# Nanobody variants against a Fusarium cyanovirin-N domain protein

A phenylalanine on a β-strand marked the binding site, with a proline and an isoleucine in the loop just before it and a threonine- and serine-bearing loop nearby. The target was a cyanovirin-N domain-containing protein from Fusarium, possibly a single domain of it, and the binder was a nanobody. All structures and binding effects here were computed, and would need experiments to confirm them.

Target sequence: MKTTIFASAAATIIGFTSGTMANHCSWDFYEGPIFRKWLVIGSGVDDIPARCGGFWDGMNNKNFHGACGALTSTNCGKDKNGDMVINFTSLSGCNSGHVESAWWEATKNKFGAIKCK

Starting nanobody: EVQLLESGGGEVQPGGSLRLSCAASGFTVSTSVLSWYRQAPGKQREWVSTIIPSGGLLYAESVKGRFTISRDNAKNTLYLQMSSLRAEDTAVYYCATFLPEPDPSGYNENRKYWGQGTLVTVKP

In silico complex, binder last:
């Protein structure tokens, strides 16, 4: 969900208070219980290409012990609203802690945490 | 060429046991996601069990405690040990693998490969 709040046409803000949207993280099972498909959205993220690289590097953490497997269906970039959007498919052993850790490593907590559900 | 060849199906009494084998060629079993599926007459194919490269095991609730998935990496072969068989286990059993391969867009996608199936019949 994305919300941008603006003052007014001349000086009017419509839908503001910092039209920042909350970060988002969710997943669904794919191919039965074998895989999870993930969606991560970050609002207000700067330098999205570098953050994308950092996120993928974070997902390669050896301390995950292969729980996420080789990631497929990968996408990371800026959407039309300026948000960072990450999609990927992992093994179902990949859990919210893995993804939230990779987000923290990519962003250094500058743009808020994610909580995956 | 990727091939999966199932064997070991047959007729068995309720409560009996069978061991299915799936000989793989064209890829390495130890580094692959490997699964068993089954399809009863008139029903959709349903997932049974999966072994992942790390050795992690997944089972459908209906078979937990009765079926055991395993692999022999030296023989490049997947197994399904079935015990305490019931009439509802009657189905054609298929092995499958998911291999990451580039699609036309250049991204890796998990491409699924199927064997031909082996019939398991549990007599009433």
């Amino acid at each position: 969900m994305k919300t941008t709040i603006f003052a007014s046409a001349a000086a009017t803000i419509i839908g503001f208070t910092s039209g920042t949207m909350a970060n988002h993280c969710s997943w669904d099972f794919y191919e039965g219980p074998i895989f999870r498909k993930w969606l991560v959205i970050g609002s207000g993220v700067d330098d999205i290409p570098a953050r994308c690289g950092g996120f993928w590097d974070g997902m390669n953490n050896k301390n995950f012990h292969g729980a996420c497997g080789a990631l497929t269906s990968t996408n990371c970039g800026k959407d039309k609203n300026g948000d960072m959007v990450i999609n990927f498919t992992s093994l179902s052993g990949c859990n919210s802690g893995h993804v939230e850790s990779a987000w923290w490593e990519a962003t250094k907590n500058k743009f808020g945490a994610i909580k995956c559900k | 060429e990727v091939q999966l060849l199932e064997s070991g199906g047959g007729e068995v009494q309720p409560g009996g046991s069978l061991r299915l084998s799936c000989a793989a060629s064209g890829f390495t079993v130890s580094t692959s996601v490997l699964s068993w599926y089954r399809q009863a007459p008139g029903k959709q194919r349903e997932w049974v069990s999966t072994i992942i490269p790390s050795g992690g095991l997944l089972y459908a609730e209906s078979v937990k405690g009765r079926f055991t998935i395993s692999r022999d990496n030296a023989k490049n072969t997947l197994y399904l040990q079935m015990s305490s068989l019931r009439a509802e286990d009657t189905a054609v059993y298929y092995c499958a693998t998911f291999l990451p391969e580039p699609d036309p867009s250049g991204y890796n996608e998990n491409r699924k490969y199927w064997g031909q199936g082996t019939l398991v019949t549990v007599k009433p």

Numbering ran sequentially along each chain. In the starting model, the nanobody's framework Trp47 lay against target Pro33, while CDR2 residues Thr50 and Ile52 met target Ile34 and Leu91, respectively. CDR3 covered target Glu31, Ile34, Phe35, Thr72 and Ser73. Each mutant was made from the running best and compared with it.

## 1. Ser35 to Gly

Replacing Ser35 with Gly in CDR1 had a negative predicted effect. Serine had only grazed target Ile34, yet the mutant could not be placed reliably on the target. So faint a contact did not explain the loss, though glycine may have loosened the local backbone.

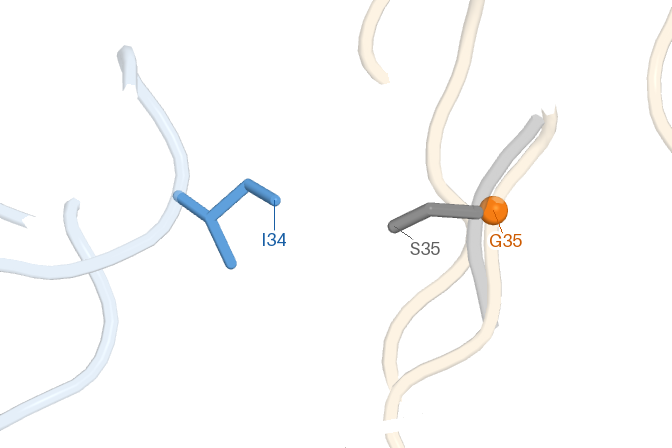
Ser35 to Gly beside target Ile34, with the old side chain in gray, the new in orange and target residues in blue. Each close-up shows one of several predicted models, with close polar atoms joined by dashes; only those that persist from model to model count as bonds in the text.

## 2. Phe98 to Met

The CDR3 mutant Phe98 to Met underperformed in silico. The ring had rested against target Glu31, Ile34 and Phe35, whereas methionine gave no dependable binding geometry. A flexible hydrophobic chain was apparently a poor substitute for a broad, rigid ring.

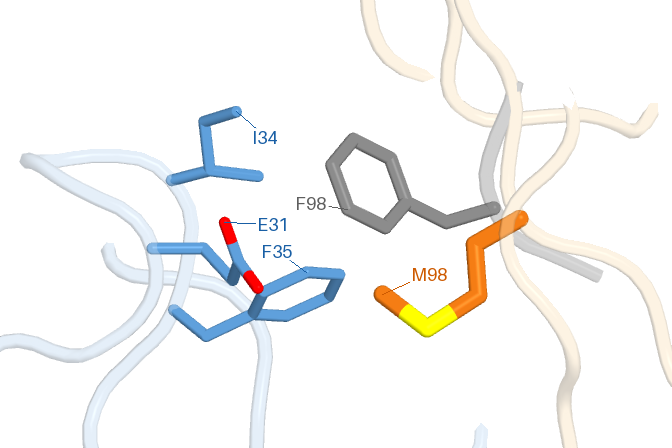
Phe98 to Met, laid onto the earlier design's pose, with target Glu31, Ile34 and Phe35.

## 3. Asn108 to Ser and Asn110 to Trp

Together, Asn108 to Ser and Asn110 to Trp in CDR3 had a negative predicted effect. Asn108 had shared a backbone hydrogen bond with target Ser73, while Asn110 had touched target Phe35 and hydrogen-bonded to Thr72. The mutant's placement was uncertain, and neither replacement could be blamed separately.

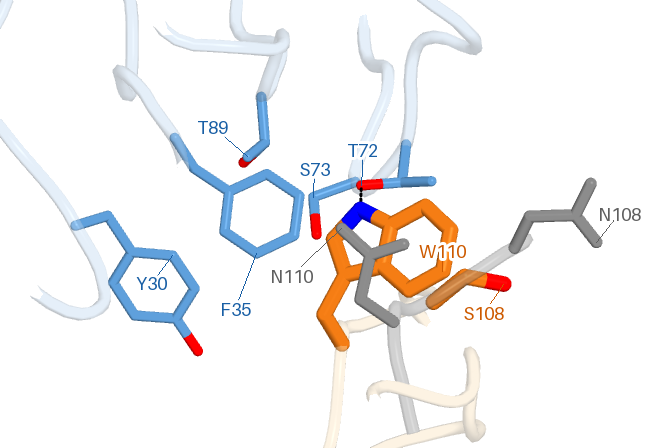
Asn108 to Ser and Asn110 to Trp near target Phe35, Thr72 and Ser73.

## 4. Asn110 to Gln

Asn110 to Gln underperformed in silico, and no trustworthy complex emerged. Glutamine kept the amide but added a methylene, suggesting that the fit against target Phe35 and the hydrogen bond to Thr72 depended on a short side chain.

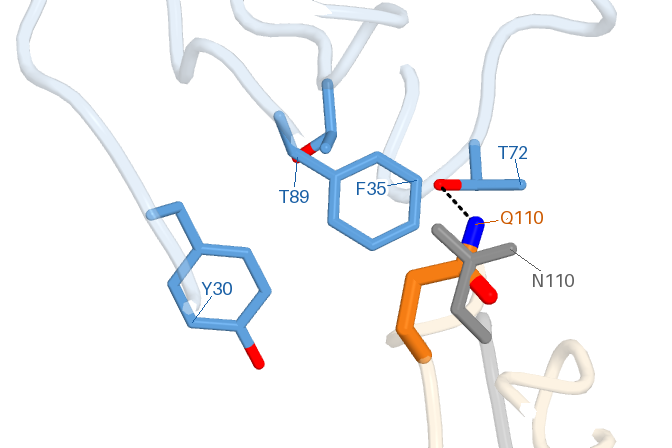
Asn110 to Gln with target Tyr30, Phe35, Thr72 and Thr89.

## 5. Pro100 to Phe and Asn108 to Leu

For Pro100 to Phe with Asn108 to Leu, the predicted effect was strongly negative. Pro100 had sat against target Thr72 and Asn108 had bonded to the Ser73 backbone, but the new contacts could not be established. Losing proline's rigidity may have reshaped CDR3, although the pair did not isolate that effect.

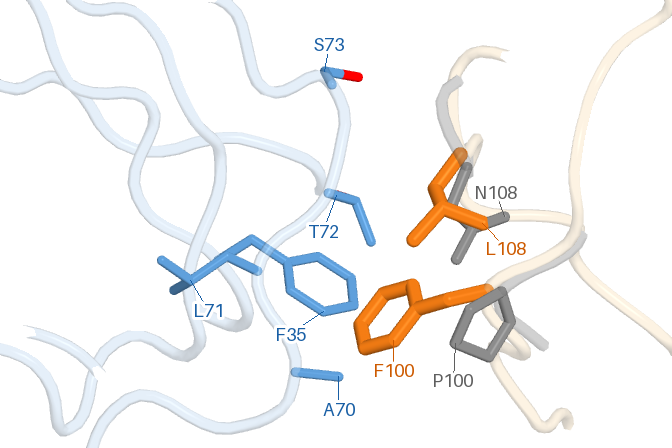
Pro100 to Phe and Asn108 to Leu near target Phe35, Thr72 and Ser73.

## 6. Asn110 to Trp

Alone, Asn110 to Trp underperformed badly in silico, leaving the binding mode unresolved. As with glutamine, a larger side chain probably failed to fit where asparagine had met target Phe35 and Thr72. The contacts did not explain why the loss was milder alongside Ser108 in mutant 3. The starting nanobody remained the running best.

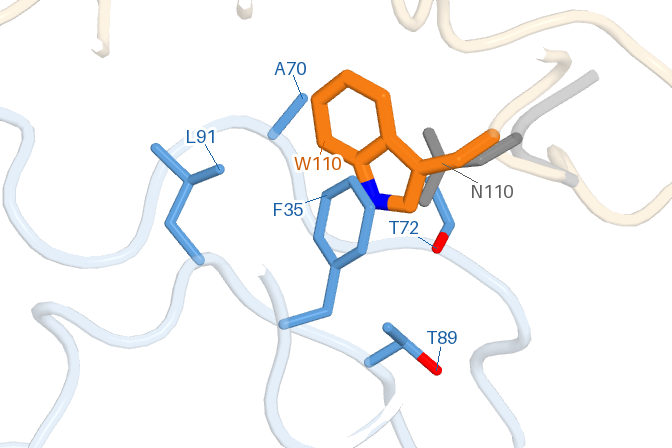
Asn110 to Trp with target Phe35, Thr72, Thr89 and Leu91.

## 7. Ser54 to Asn and Tyr107 to Thr

The mutant combining Ser54 to Asn in CDR2 and Tyr107 to Thr in CDR3 far outperformed the running best in silico. Ser54 had lacked a consistent partner, whereas the longer Asn54 hydrogen-bonded to the backbone of target His65. Tyr107 had brushed target Thr74 and Asn75, and Thr107 brushed only Thr74. The new bond, the removal of a bulky ring, or both may have helped. Both replacements were carried forward.

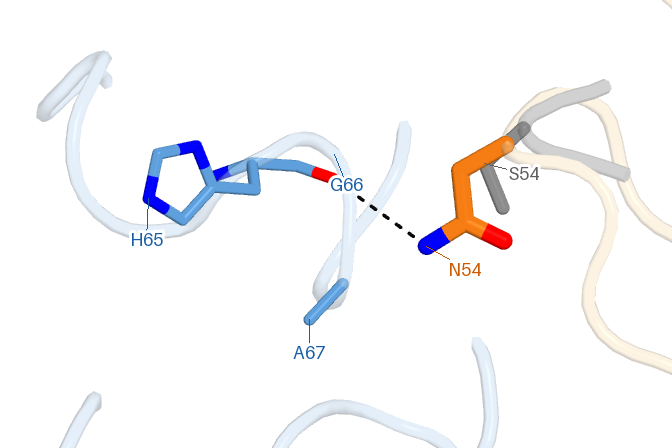
Ser54 to Asn beside target His65, Gly66 and Ala67.

## 8. Asn108 to Leu

The predicted effect of Asn108 to Leu was positive, and it was kept. Leucine preserved the backbone bond to target Ser73 and added packing against Thr72, whose methyl group plausibly suited a nonpolar neighbor. Binder Thr107 also settled against Ser73. This pointed to Phe100 as the likelier problem in mutant 5, although the backgrounds differed.

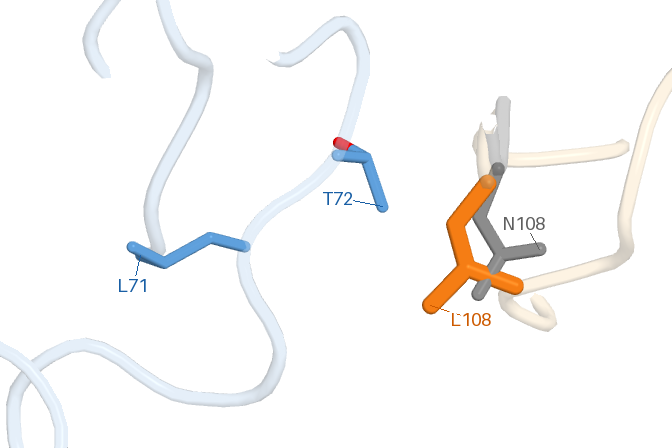
Asn108 to Leu beside target Leu71 and Thr72.

## 9. Leu108 to Ser

With Leu108 changed to Ser, the nanobody underperformed in silico. The backbone bond to target Ser73 survived, but the Thr72 contact disappeared, supporting the inference that leucine's nonpolar bulk was useful.

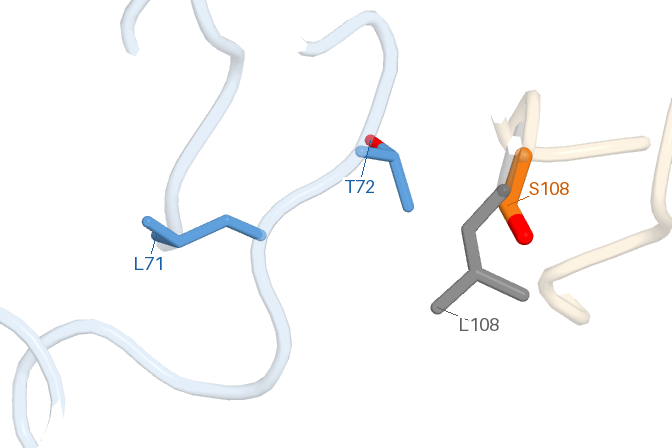
Leu108 to Ser beside target Leu71 and Thr72.

## 10. Phe98 to Gln

A negative predicted effect followed Phe98 to Gln. Glutamine still reached target Phe35 but no longer Glu31 or Ile34. A polar amide seemed unable to cover this largely hydrophobic patch as the ring had.

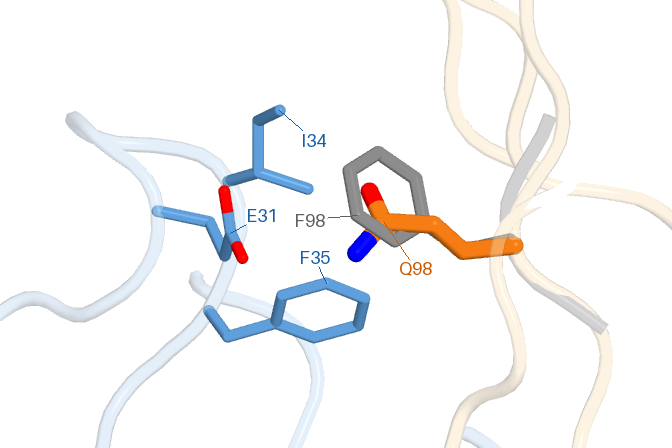
Phe98 to Gln with target Glu31, Ile34 and Phe35.

## 11. Thr107 to Ser and Leu108 to Asn

Thr107 to Ser paired with Leu108 to Asn underperformed in silico. Both positions kept their contacts with target Ser73, but position 108 lost its packing against Thr72. Given mutant 8, the return to asparagine was the more probable cause.

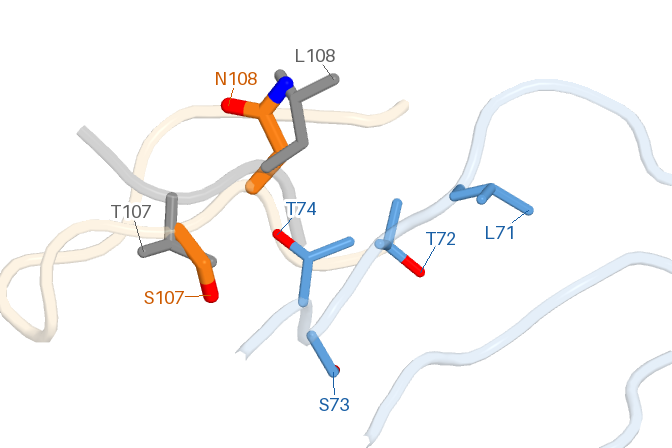
Thr107 to Ser and Leu108 to Asn along target Leu71, Thr72, Ser73 and Thr74.

## 12. Asn54 to Thr

The predicted effect of Asn54 to Thr was about neutral, so asparagine stayed. In this comparison Asn54 only skimmed target His65 and Gly66, while threonine rested against Gly66. The His65 hydrogen bond therefore appeared neither constant nor essential.

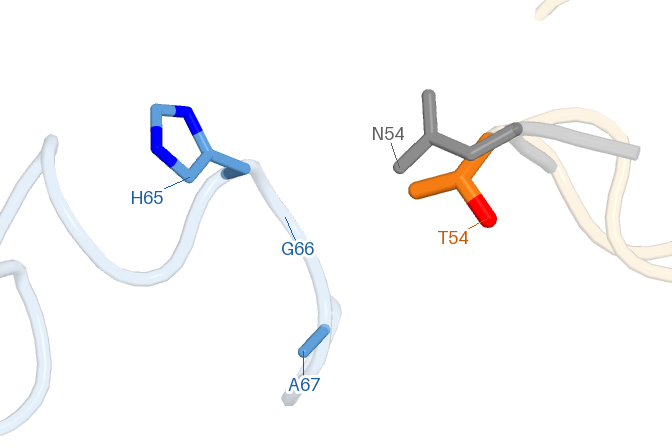
Asn54 to Thr beside target His65, Gly66 and Ala67.

## 13. Ile52 to Tyr

Ile52 to Tyr in CDR2 outperformed the running best in silico and was carried forward. By this stage Ile52 had no persistent target contact. Tyrosine lay against target Ile34 and Leu91 and hydrogen-bonded to the Ile34 backbone, so its ring and hydroxyl probably both contributed. Binder Val33 also gained contact with target Phe35, as did binder Asn54 with target Gly66.

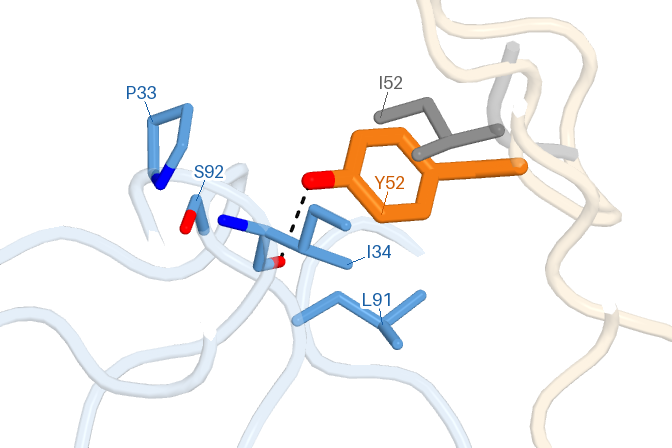
Ile52 to Tyr among target Pro33, Ile34, Leu91 and Ser92.

## 14. Thr50 to Tyr

Thr50 to Tyr, also in CDR2, had a strongly negative predicted effect. Tyrosine kept threonine's contact with target Ile34 and added Pro33, and binder Leu108 regained its intermittent contact with target Thr72. However, binder Val33 lost target Phe35, and binder Trp47 lost target Ile34. The large ring may have displaced its neighbors from the hydrophobic patch.

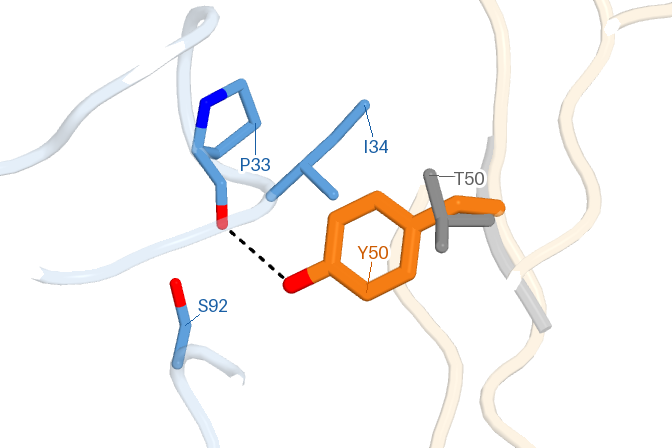
Thr50 to Tyr near target Pro33, Ile34 and Ser92.

## 15. Phe98 to Gln and Leu108 to His

The mutant carrying Phe98 to Gln and Leu108 to His underperformed by a wide margin in silico. Phe98 had covered target Glu31, Ile34 and Phe35, and Leu108 had bonded to the Ser73 backbone, but the new complex was too uncertain to interpret. Gln98 alone had cost less in an earlier background, so histidine may have added to the loss.

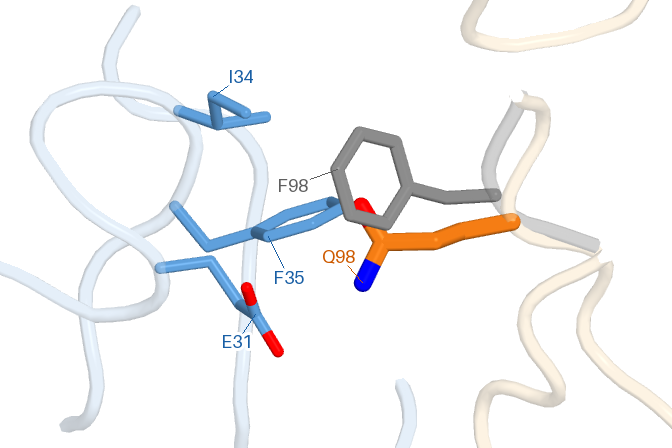
Phe98 to Gln facing target Glu31, Ile34 and Phe35.

## 16. Phe98 to Asn and Lys112 to Gly

The predicted effect was negative for Phe98 to Asn with Lys112 to Gly in CDR3. Asn98 retained only target Phe35, and glycine removed the lysine's salt bridge to target Glu31. Binder Val33 and Thr50 also parted from target Phe35 and Ile34, respectively. Lost packing and lost charge pairing could both have mattered.

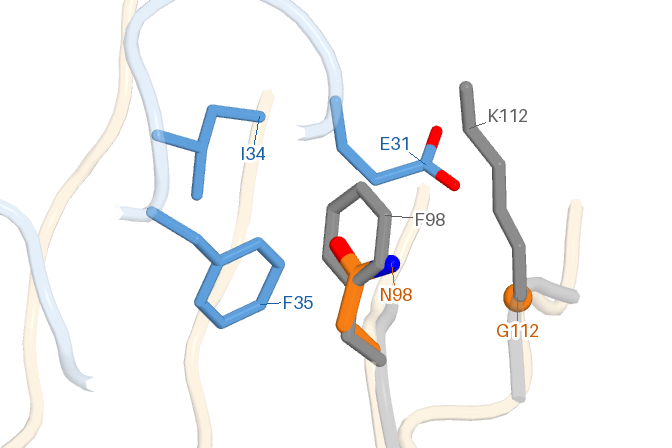
Phe98 to Asn and Lys112 to Gly with target Glu31, Ile34 and Phe35.

## The best design and what the target favored

Mutant 13 was the best overall and far outperformed the starting nanobody in silico, with a confidently modelled interface. It carried Ile52 to Tyr, Ser54 to Asn, Tyr107 to Thr and Asn108 to Leu.

Final nanobody: EVQLLESGGGEVQPGGSLRLSCAASGFTVSTSVLSWYRQAPGKQREWVSTIYPNGGLLYAESVKGRFTISRDNAKNTLYLQMSSLRAEDTAVYYCATFLPEPDPSGTLENRKYWGQGTLVTVKP

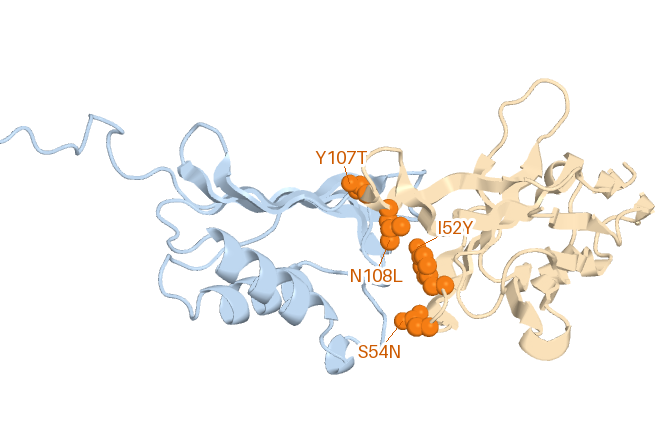
The final complex, with the target in pale blue, the binder in pale orange and side chains that differ from the start as orange spheres.

The predictions favored close coverage of target Pro33, Ile34, Phe35 and Leu91. Binder Phe98 and Tyr52 supplied aromatic rings there, supported by Val33, Trp47, Leu58 and a small Thr50. At the edge of this patch, binder Lys112 paired with target Glu31, though its contribution was never isolated.

Along target Thr72 and Ser73, the preferred binder had a short amide at 110 and a nonpolar leucine at 108, while retaining Pro100 and the hydrogen bond from Glu109 to Ser73. Asn54 and Thr107 were favored as a pair, with threonine about equally acceptable at 54.

The predictions argued against glycine at binder position 35, a bulky ring at 50, nonaromatic residues at 98, small polar residues at 108, larger side chains at 110 and, less certainly, replacing Pro100.